# Side-chain swaps in a minibinder against an Erysipelothrix methyltransferase

The target was the methylated-DNA--[protein]-cysteine S-methyltransferase of Erysipelothrix, or possibly one domain of it.

Target sequence: MKYTEFKHGDLILYLVKDGDALCYLGNDIDEMHTMFPNALVSSDAFQIECEQLTEYFDGKRKAFTLDLQPKGTAFQESVWNILNSIPFGTAVTYSDVAEKLGDKKKVRAVASAIGKNPIMIITPCHRVLGKDGKLHGFRGGLAMKSTLLNHESITH

Starting binder sequence: QPPQSFSEFIRSFVLQYNELEEQFLASLSDYDEDMIDYDEEDMAKNPLYREIYNLRLEFEERAFEMNRSDFQAYLRALLQ

The two are predicted to dock like this:
Amino acid sequence: MKYTEFKHGDLILYLVKDGDALCYLGNDIDEMHTMFPNALVSSDAFQIECEQLTEYFDGKRKAFTLDLQPKGTAFQESVWNILNSIPFGTAVTYSDVAEKLGDKKKVRAVASAIGKNPIMIITPCHRVLGKDGKLHGFRGGLAMKSTLLNHESITH
Amino acid sequence: QPPQSFSEFIRSFVLQYNELEEQFLASLSDYDEDMIDYDEEDMAKNPLYREIYNLRLEFEERAFEMNRSDFQAYLRALLQ
């Protein structure tokens, strides 16, 4: 496994890939090292990922074309796959995601899976909002969720 | 297939924990659809919540025998 640091202004992100597929994007270096203790730094391995992230934050990219390999339960991976179809600048509710899975009763389990998204930004968990107007769980912290929503001009 | 490294052991625990938590959260059907939280005091009596607690105890005992520092870091990451 390989990892790199990505910087854009004051933002610092950490990326991990297994082979050619991205498996982690987060903002906590201790979390990254805990989850991937054997990952070795290799900036050269992430040229495409870092280019697309730069384009995203510069307002020049609205969709990512990257190979993703998130690892979780079958349920978690199904939830994350649904998140990947939410367009830039669009928000949905946790109930909308549960309905798309075919089971509205699983809204709490869906919310937990969304909060455990290992590849933030690229799998757009920040585009899921509560009906109560609260910014429920986000792996990168609620300040980061608000920053991403503001970047995409999503009212929250 | 048995875990081959400490990282594979922790990964297996996280998968079991997440599967059990998924079942527990799905069992909470008496609720307001606008509210995704739950009352933890009420959960002490829930059999699935007790299974999660017992699973953590079992893995803490086994992690103590292997490498406690790595296990505690994974628990923090899991529970965020």

Every structure described here was computed, and every effect comes from comparing predicted interfaces, with nothing measured.

## Helix 3 and the loop

Binding to the target under Y74F was predicted to be preserved. The starting design had no reliable placement on the target, whereas Phe74, in the binder's third helix, lay against the target's Thr34 and Met35. Removing the hydroxyl nevertheless brought no clear gain, and the starting design remained the reference, the best design so far.

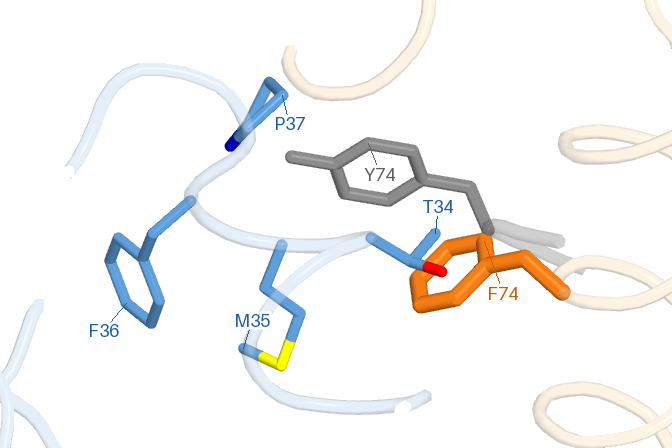
Y74F, with the old side chain in gray, the new in orange, and target residues Thr34, Met35, Phe36 and Pro37 in blue. In every panel, a dashed line is a polar contact in that particular model; the text goes by what most predictions agree on, which may be fewer bonds.

With A77I, the binder was predicted to hold the target more firmly. Where the alanine design could not be placed with confidence, Ile77 rested against the target's Glu31 and Thr34. The larger, branched side chain probably gave helix 3 a foothold that a methyl group could not reach. This variant became the reference.

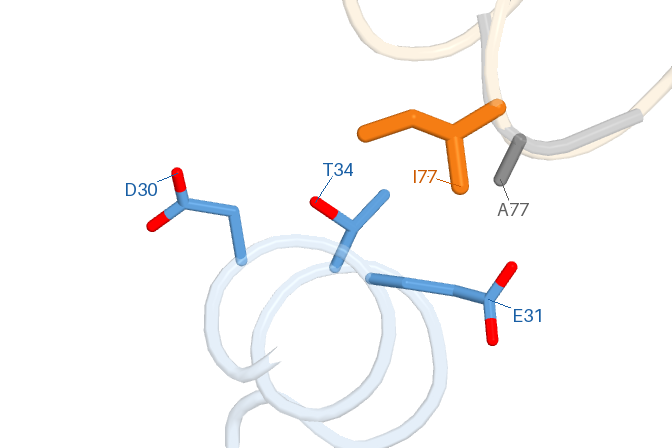
A77I beside the target's Asp30, Glu31 and Thr34.

Predicted affinity following D32I/Y74H turned out lower. In the reference, the binder's loop residue Asp32 grazed the target's Arg108, and Tyr74 leaned on the target's Thr34. The variant had no dependable pose and was discarded. Either losing an acid near arginine or shrinking the aromatic ring could have been responsible.

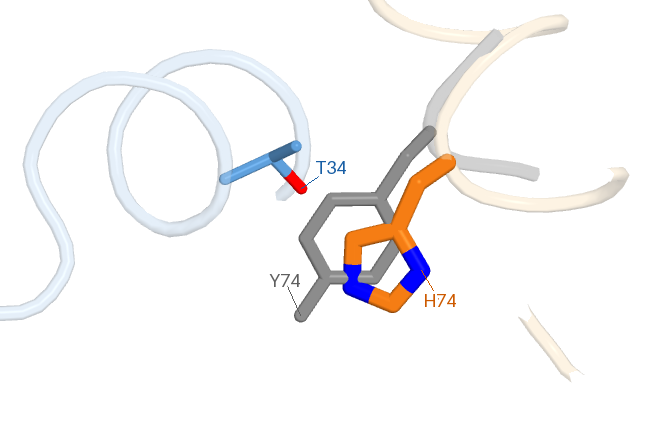
Y74H beside the target's Thr34.

Modelled binding after L28N deteriorated. Leu28, in the binder's loop, had lain against the target's Arg108, but with asparagine the placement became uncertain. Arginine has a hydrocarbon stem as well as a charged tip, and leucine plausibly suited it better than a short amide did. Leucine was retained.

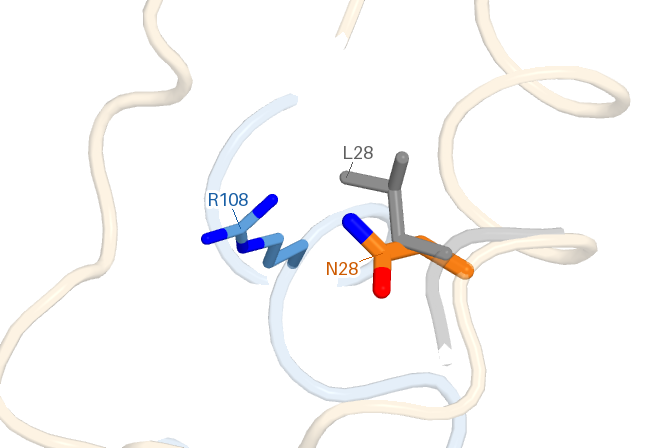
L28N beside the target's Arg108.

## Helix 1 and the loop

The computed effect of N18D on binding, judged against the reference, was an improvement. Asn18, in the binder's first helix, had touched the target's Gln76 and hydrogen-bonded to its Lys116. Aspartate kept the Gln76 contact, added a hydrogen bond there and formed a salt bridge with Lys116. A charge of suitable sign on a nearly identical shape apparently outweighed the loss of a salt bridge between the binder's Glu33 and the target's Lys131. The swap was carried forward.

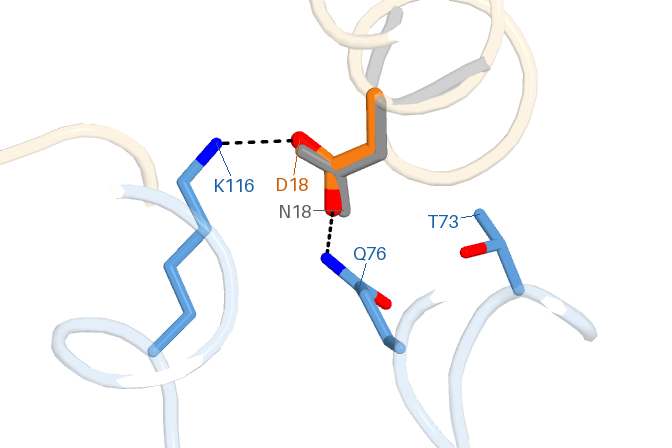
N18D among the target's Thr73, Gln76 and Lys116.

The sequence containing D37K was predicted to bind with unchanged tightness. Neither side chain at this loop position made lasting contact with the target, which may explain why reversing the charge mattered so little. The binder's Glu33 gained a hydrogen bond to the target's Ser95, but the reference stood.

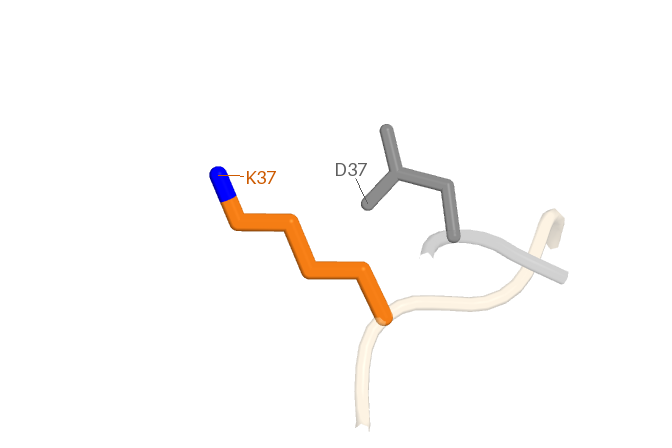
D37K, with no target residue near enough to be drawn.

Binding under L15I was likewise predicted to be preserved. Both isomers in helix 1 sat against the target's Gly72, so the position of the branch seemed unimportant. A new contact between the binder's Ala26 and the target's Lys106 brought no evident benefit, and Leu15 stayed.

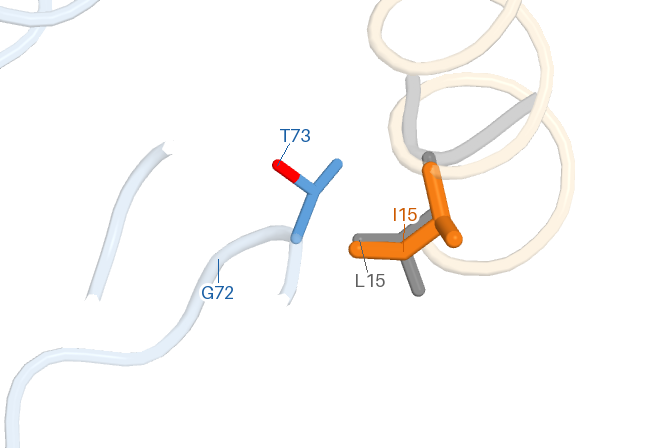
L15I beside the target's Gly72 and Thr73.

With S29T, the modelled binder held the target just as firmly. Ser29 in the loop had only brushed the target's Arg108, and threonine made no consistent contact, so little was at stake. Although the binder's Asp34 acquired a salt bridge with the target's Lys131, the swap was not adopted.

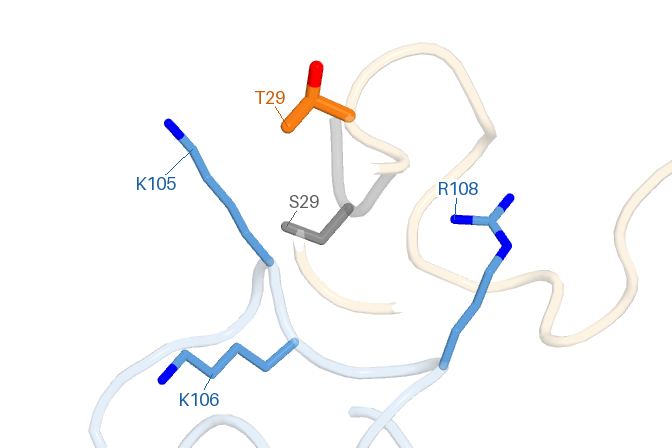
S29T near the target's Lys105, Lys106 and Arg108.

## The helical faces and their flanks

Predicted affinity following Q4M/I77A turned out lower. Position 4, near the binder's amino terminus, did not engage the target with either residue. Alanine at 77 gave up the contacts with the target's Glu31 and Thr34, the binder's Leu78 also left Thr34, and the pose shifted. Given the earlier gain from A77I alone, the lost isoleucine was the likelier cause. Neither swap was kept.

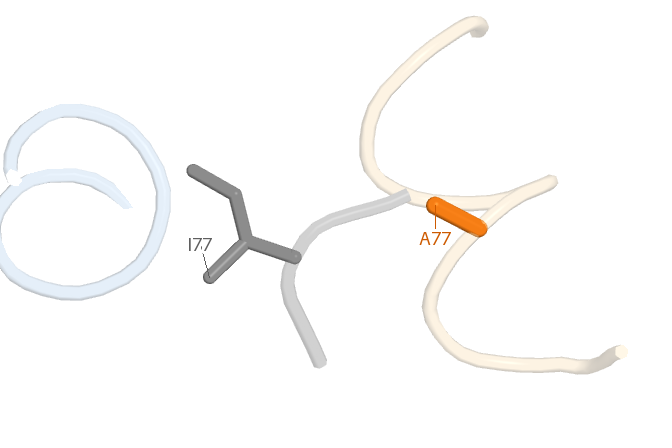
I77A, with the old binder laid onto the new pose and no target residue near enough to be drawn.

Modelled binding after L25T/D34R deteriorated sharply, and the variant was dropped. Leu25 in helix 1 had rested on the target's Arg108 and Ala109, while the loop's Asp34 lay close to the target's like-charged Asp132. Arginine might have relieved that repulsion, yet no credible pose remained. Replacing leucine with a smaller, polar residue may have removed an important support, though the swaps were not separated.

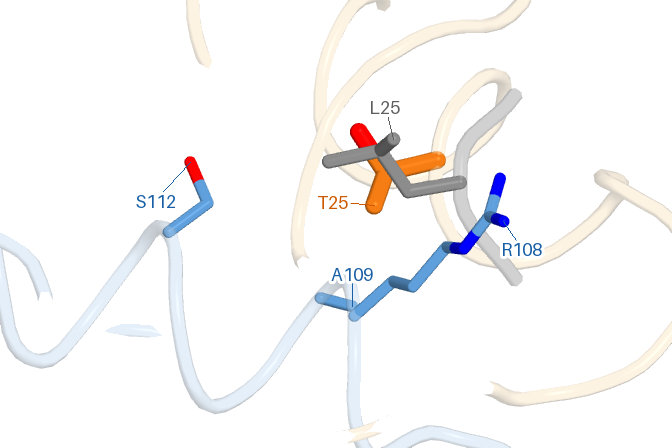
L25T beside the target's Arg108, Ala109 and Ser112.

The computed effect of R11W/D32S/M35K was an improvement, and all three swaps entered the reference. Arg11 in helix 1 had found no stable partner. Tryptophan lay against the target's Met35, Phe36 and Lys71 and hydrogen-bonded to the backbone of that methionine, as suits a broad ring bearing an NH donor.

In the binder's loop, Ser32 skimmed the target's Val107 as aspartate had, and Lys35 put a positive charge near the target's Arg108, which methionine had only grazed. Elsewhere, the binder's Glu33 regained its salt bridge to the target's Lys131, and the binder's Glu19 lost its packing with the target's Thr73. Tryptophan offered the most plausible explanation, but this variant did not isolate it.

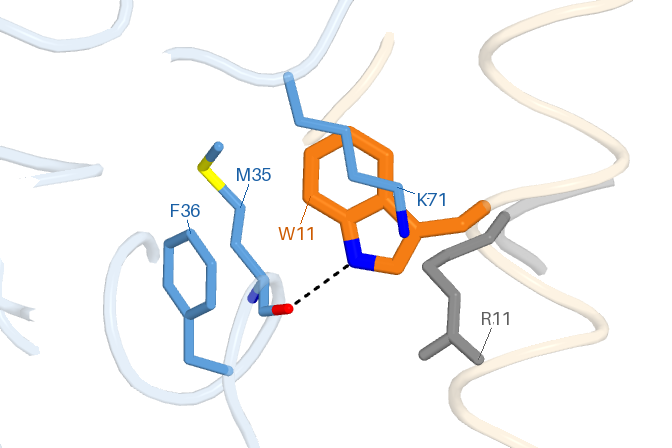
R11W against the target's Met35, Phe36 and Lys71.

The sequence containing S7I/L25E/K35M was predicted to bind far more loosely. In helix 1, Ser7 had touched the target's Pro37, and Leu25 its Arg108 and Ala109. Removing the loop's Lys35 took a like charge away from Arg108, but the variant could not be docked with confidence and was rejected. Suspicion again fell on the loss of Leu25, despite glutamate's potential to pair with arginine, although the other swaps may have contributed.

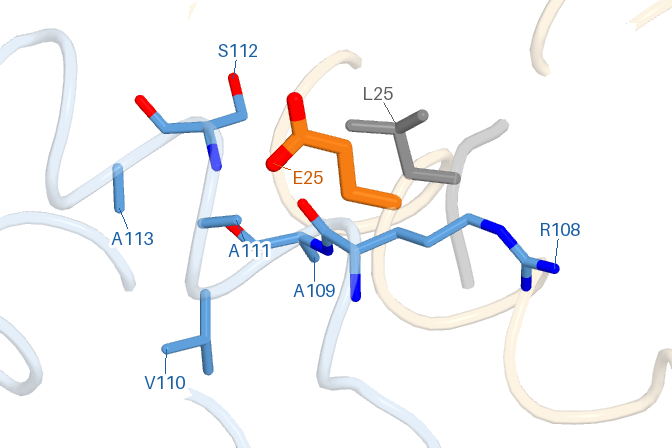
L25E, with the variant laid onto the earlier design's pose, beside target residues Arg108 through Ala113.

## Helix 2 and the surface around target Arg108

Binding under N54E was predicted to be preserved. Position 54, in the binder's second helix, made no persistent contact with the target as either amide or acid, so the added charge presumably had nothing to act on. The reference was unchanged.

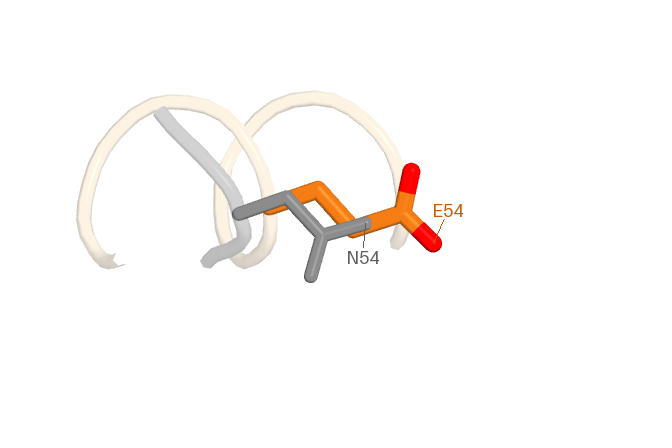
N54E, with no target residue near enough to be drawn.

With E21K/Y31Q/I36L, the binder was predicted to hold the target more firmly. In the loop, Tyr31 had leaned on the target's Lys105. Glutamine kept that contact, reached the target's Arg108 and hydrogen-bonded to the backbone of Val107 and Arg108, a role suited to its flexible amide. Leu36 retained isoleucine's contacts with the target's Tyr94, Ala111 and His136, but not Val107. The binder's Glu33 gained contact with the target's Tyr94 and hydrogen bonds to its Thr93 and the Ser95 backbone.

There were also losses. Glu21 in helix 1 had hydrogen-bonded to the target's Ser112 and paired with its Lys116, whereas lysine merely brushed Ser112. The salt bridges from the binder's Asp30 and Glu33 to the target's Arg108 and Lys131, respectively, disappeared too. The loop's new hydrogen bonds may have more than compensated, and the three swaps were carried forward together.

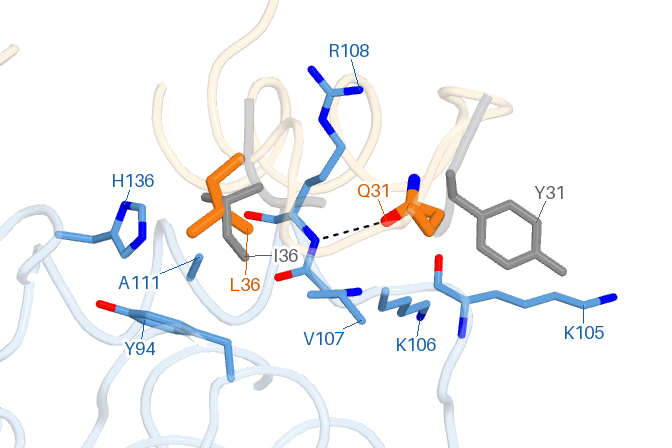
I36L and Y31Q among the target's Tyr94, Lys105, Lys106, Val107, Arg108, Ala111 and His136.

Predicted affinity following E19K/L25M/L36F turned out much lower. Each new residue kept its predecessor's partners on the target: Lys19 grazed Thr73, Met25 met Arg108 and Ala109, and Phe36 met Tyr94, Ala111 and His136. Elsewhere, the binder's Trp11, Glu33 and Ile77 lost their links to the target's Phe36, Thr93 and Asp30, respectively. Altered shapes at 25 or 36 may have unsettled the fit, but the contacts did not fully explain so large a decline. The variant was set aside.

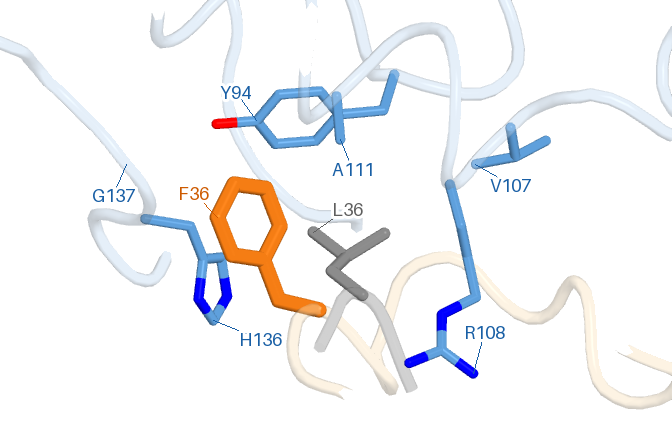
L36F among the target's Tyr94, Val107, Arg108, Ala111, His136 and Gly137.

Modelled binding after Y38P/L79T improved, making this the new reference. Position 38 in the loop made only glancing contact with the target's Arg108 before and after, and position 79 in helix 3 stayed out of the interface. The backbone of the binder's Leu36 gained a hydrogen bond to Arg108, while its Glu33 lost the one to the target's Thr93. Proline may have stiffened the loop favorably, although neither swap was tested alone.

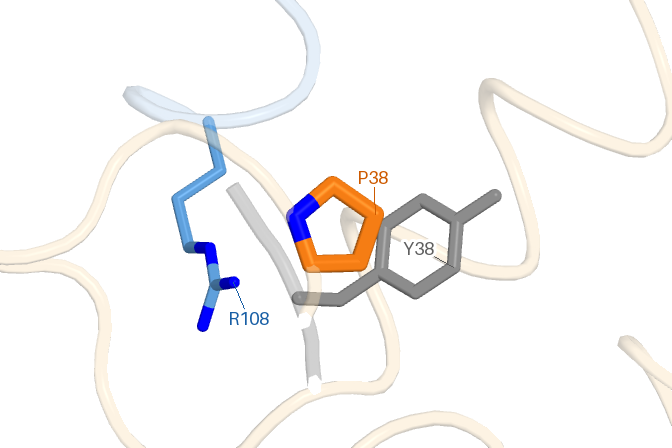
Y38P beside the target's Arg108.

## The contact face of helix 1

The computed effect of K21E was neutral. In place of lysine's faint contact with the target's Ser112, glutamate restored the hydrogen bond to it and the salt bridge with the target's Lys116. However, the binder's Val14 and Leu78 drew away from the target's Met35, and the Leu78 backbone lost its hydrogen bond to Lys116, so gains and losses may have cancelled. Lys21 stayed, though it now seemed an unlikely source of the earlier improvement.

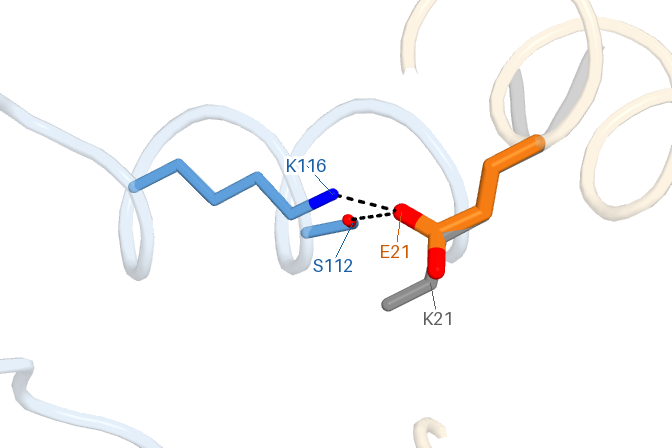
K21E beside the target's Ser112 and Lys116.

The sequence containing E22A was predicted to bind with unchanged tightness. The binder's Glu22 had touched the target's Thr73 and Phe75 and hydrogen-bonded to the threonine. Alanine kept only the Phe75 contact, suggesting that the hydrogen bond contributed little overall. The reference kept glutamate.

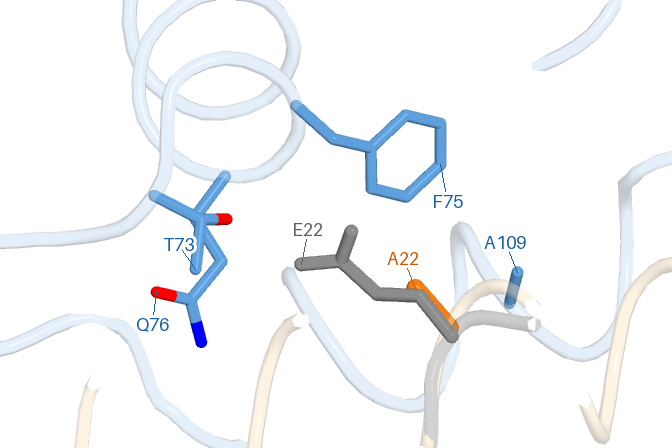
E22A among the target's Thr73, Phe75, Gln76 and Ala109.

Binding under W11F was predicted to be impaired. Phenylalanine still reached the target's Lys71, but lost tryptophan's contacts with the target's Met35 and Phe36 and the hydrogen bond to the Met35 backbone. The binder's Val14 and Leu78 also left that methionine, although its Glu19 regained contact with the target's Thr73. Aromatic character alone was therefore insufficient, and the indole's size, its NH, or both probably mattered. Trp11 was retained.

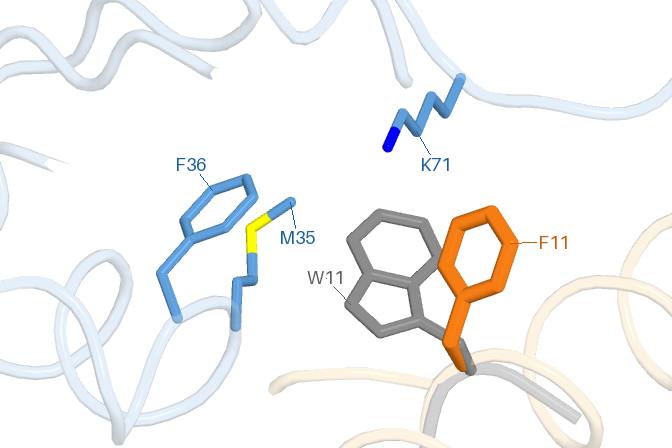
W11F beside the target's Met35, Phe36 and Lys71.

## The interface as a whole

The best design combined A77I, N18D, R11W/D32S/M35K, E21K/Y31Q/I36L and Y38P/L79T. Its interface was modelled with confidence, and it was predicted to bind far better than the starting design.

Final binder sequence: QPPQSFSEFIWSFVLQYDELKEQFLASLSDQSEDKLDPDEEDMAKNPLYREIYNLRLEFEERAFEMNRSDFQAYLRILTQ

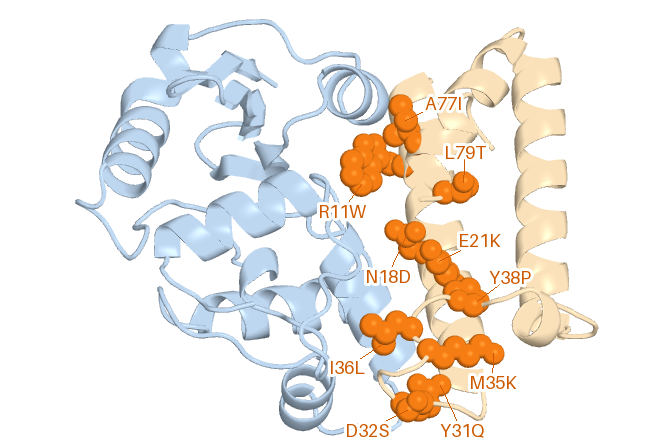
The final complex, with the target in pale blue, the binder in pale orange, and side chains differing from the start as orange spheres.

The predictions favored a binder that engaged three regions of this target. Along the target's Glu31 to Phe36, they favored bulky, largely nonpolar side chains, notably tryptophan at binder position 11 and isoleucine at 77, accompanied by Val14, Tyr74 and Leu78. At the target's Gln76 and Lys116, they favored a short acid at binder position 18. Single swaps supported the choices at 11, 18 and 77.

Around the target's Arg108, the favored binder had leucines at 25 and 28, glutamine at 31 reaching the target backbone, and leucine at 36 against the target's Tyr94, Ala111 and His136. Its loop, with proline at 38, offered backbone hydrogen bonds to the arginine, and its Asp42 supplied a salt bridge. Of these choices, only Leu28 was tested alone.

The predictions argued against smaller residues at binder positions 11 and 77 and against asparagine at 28. Every variant that replaced Leu25 fared far worse, though always alongside other swaps. The swaps tried singly at 15, 21, 22, 29, 37 and 54 made little difference, and an added salt bridge was no guarantee of tighter predicted binding.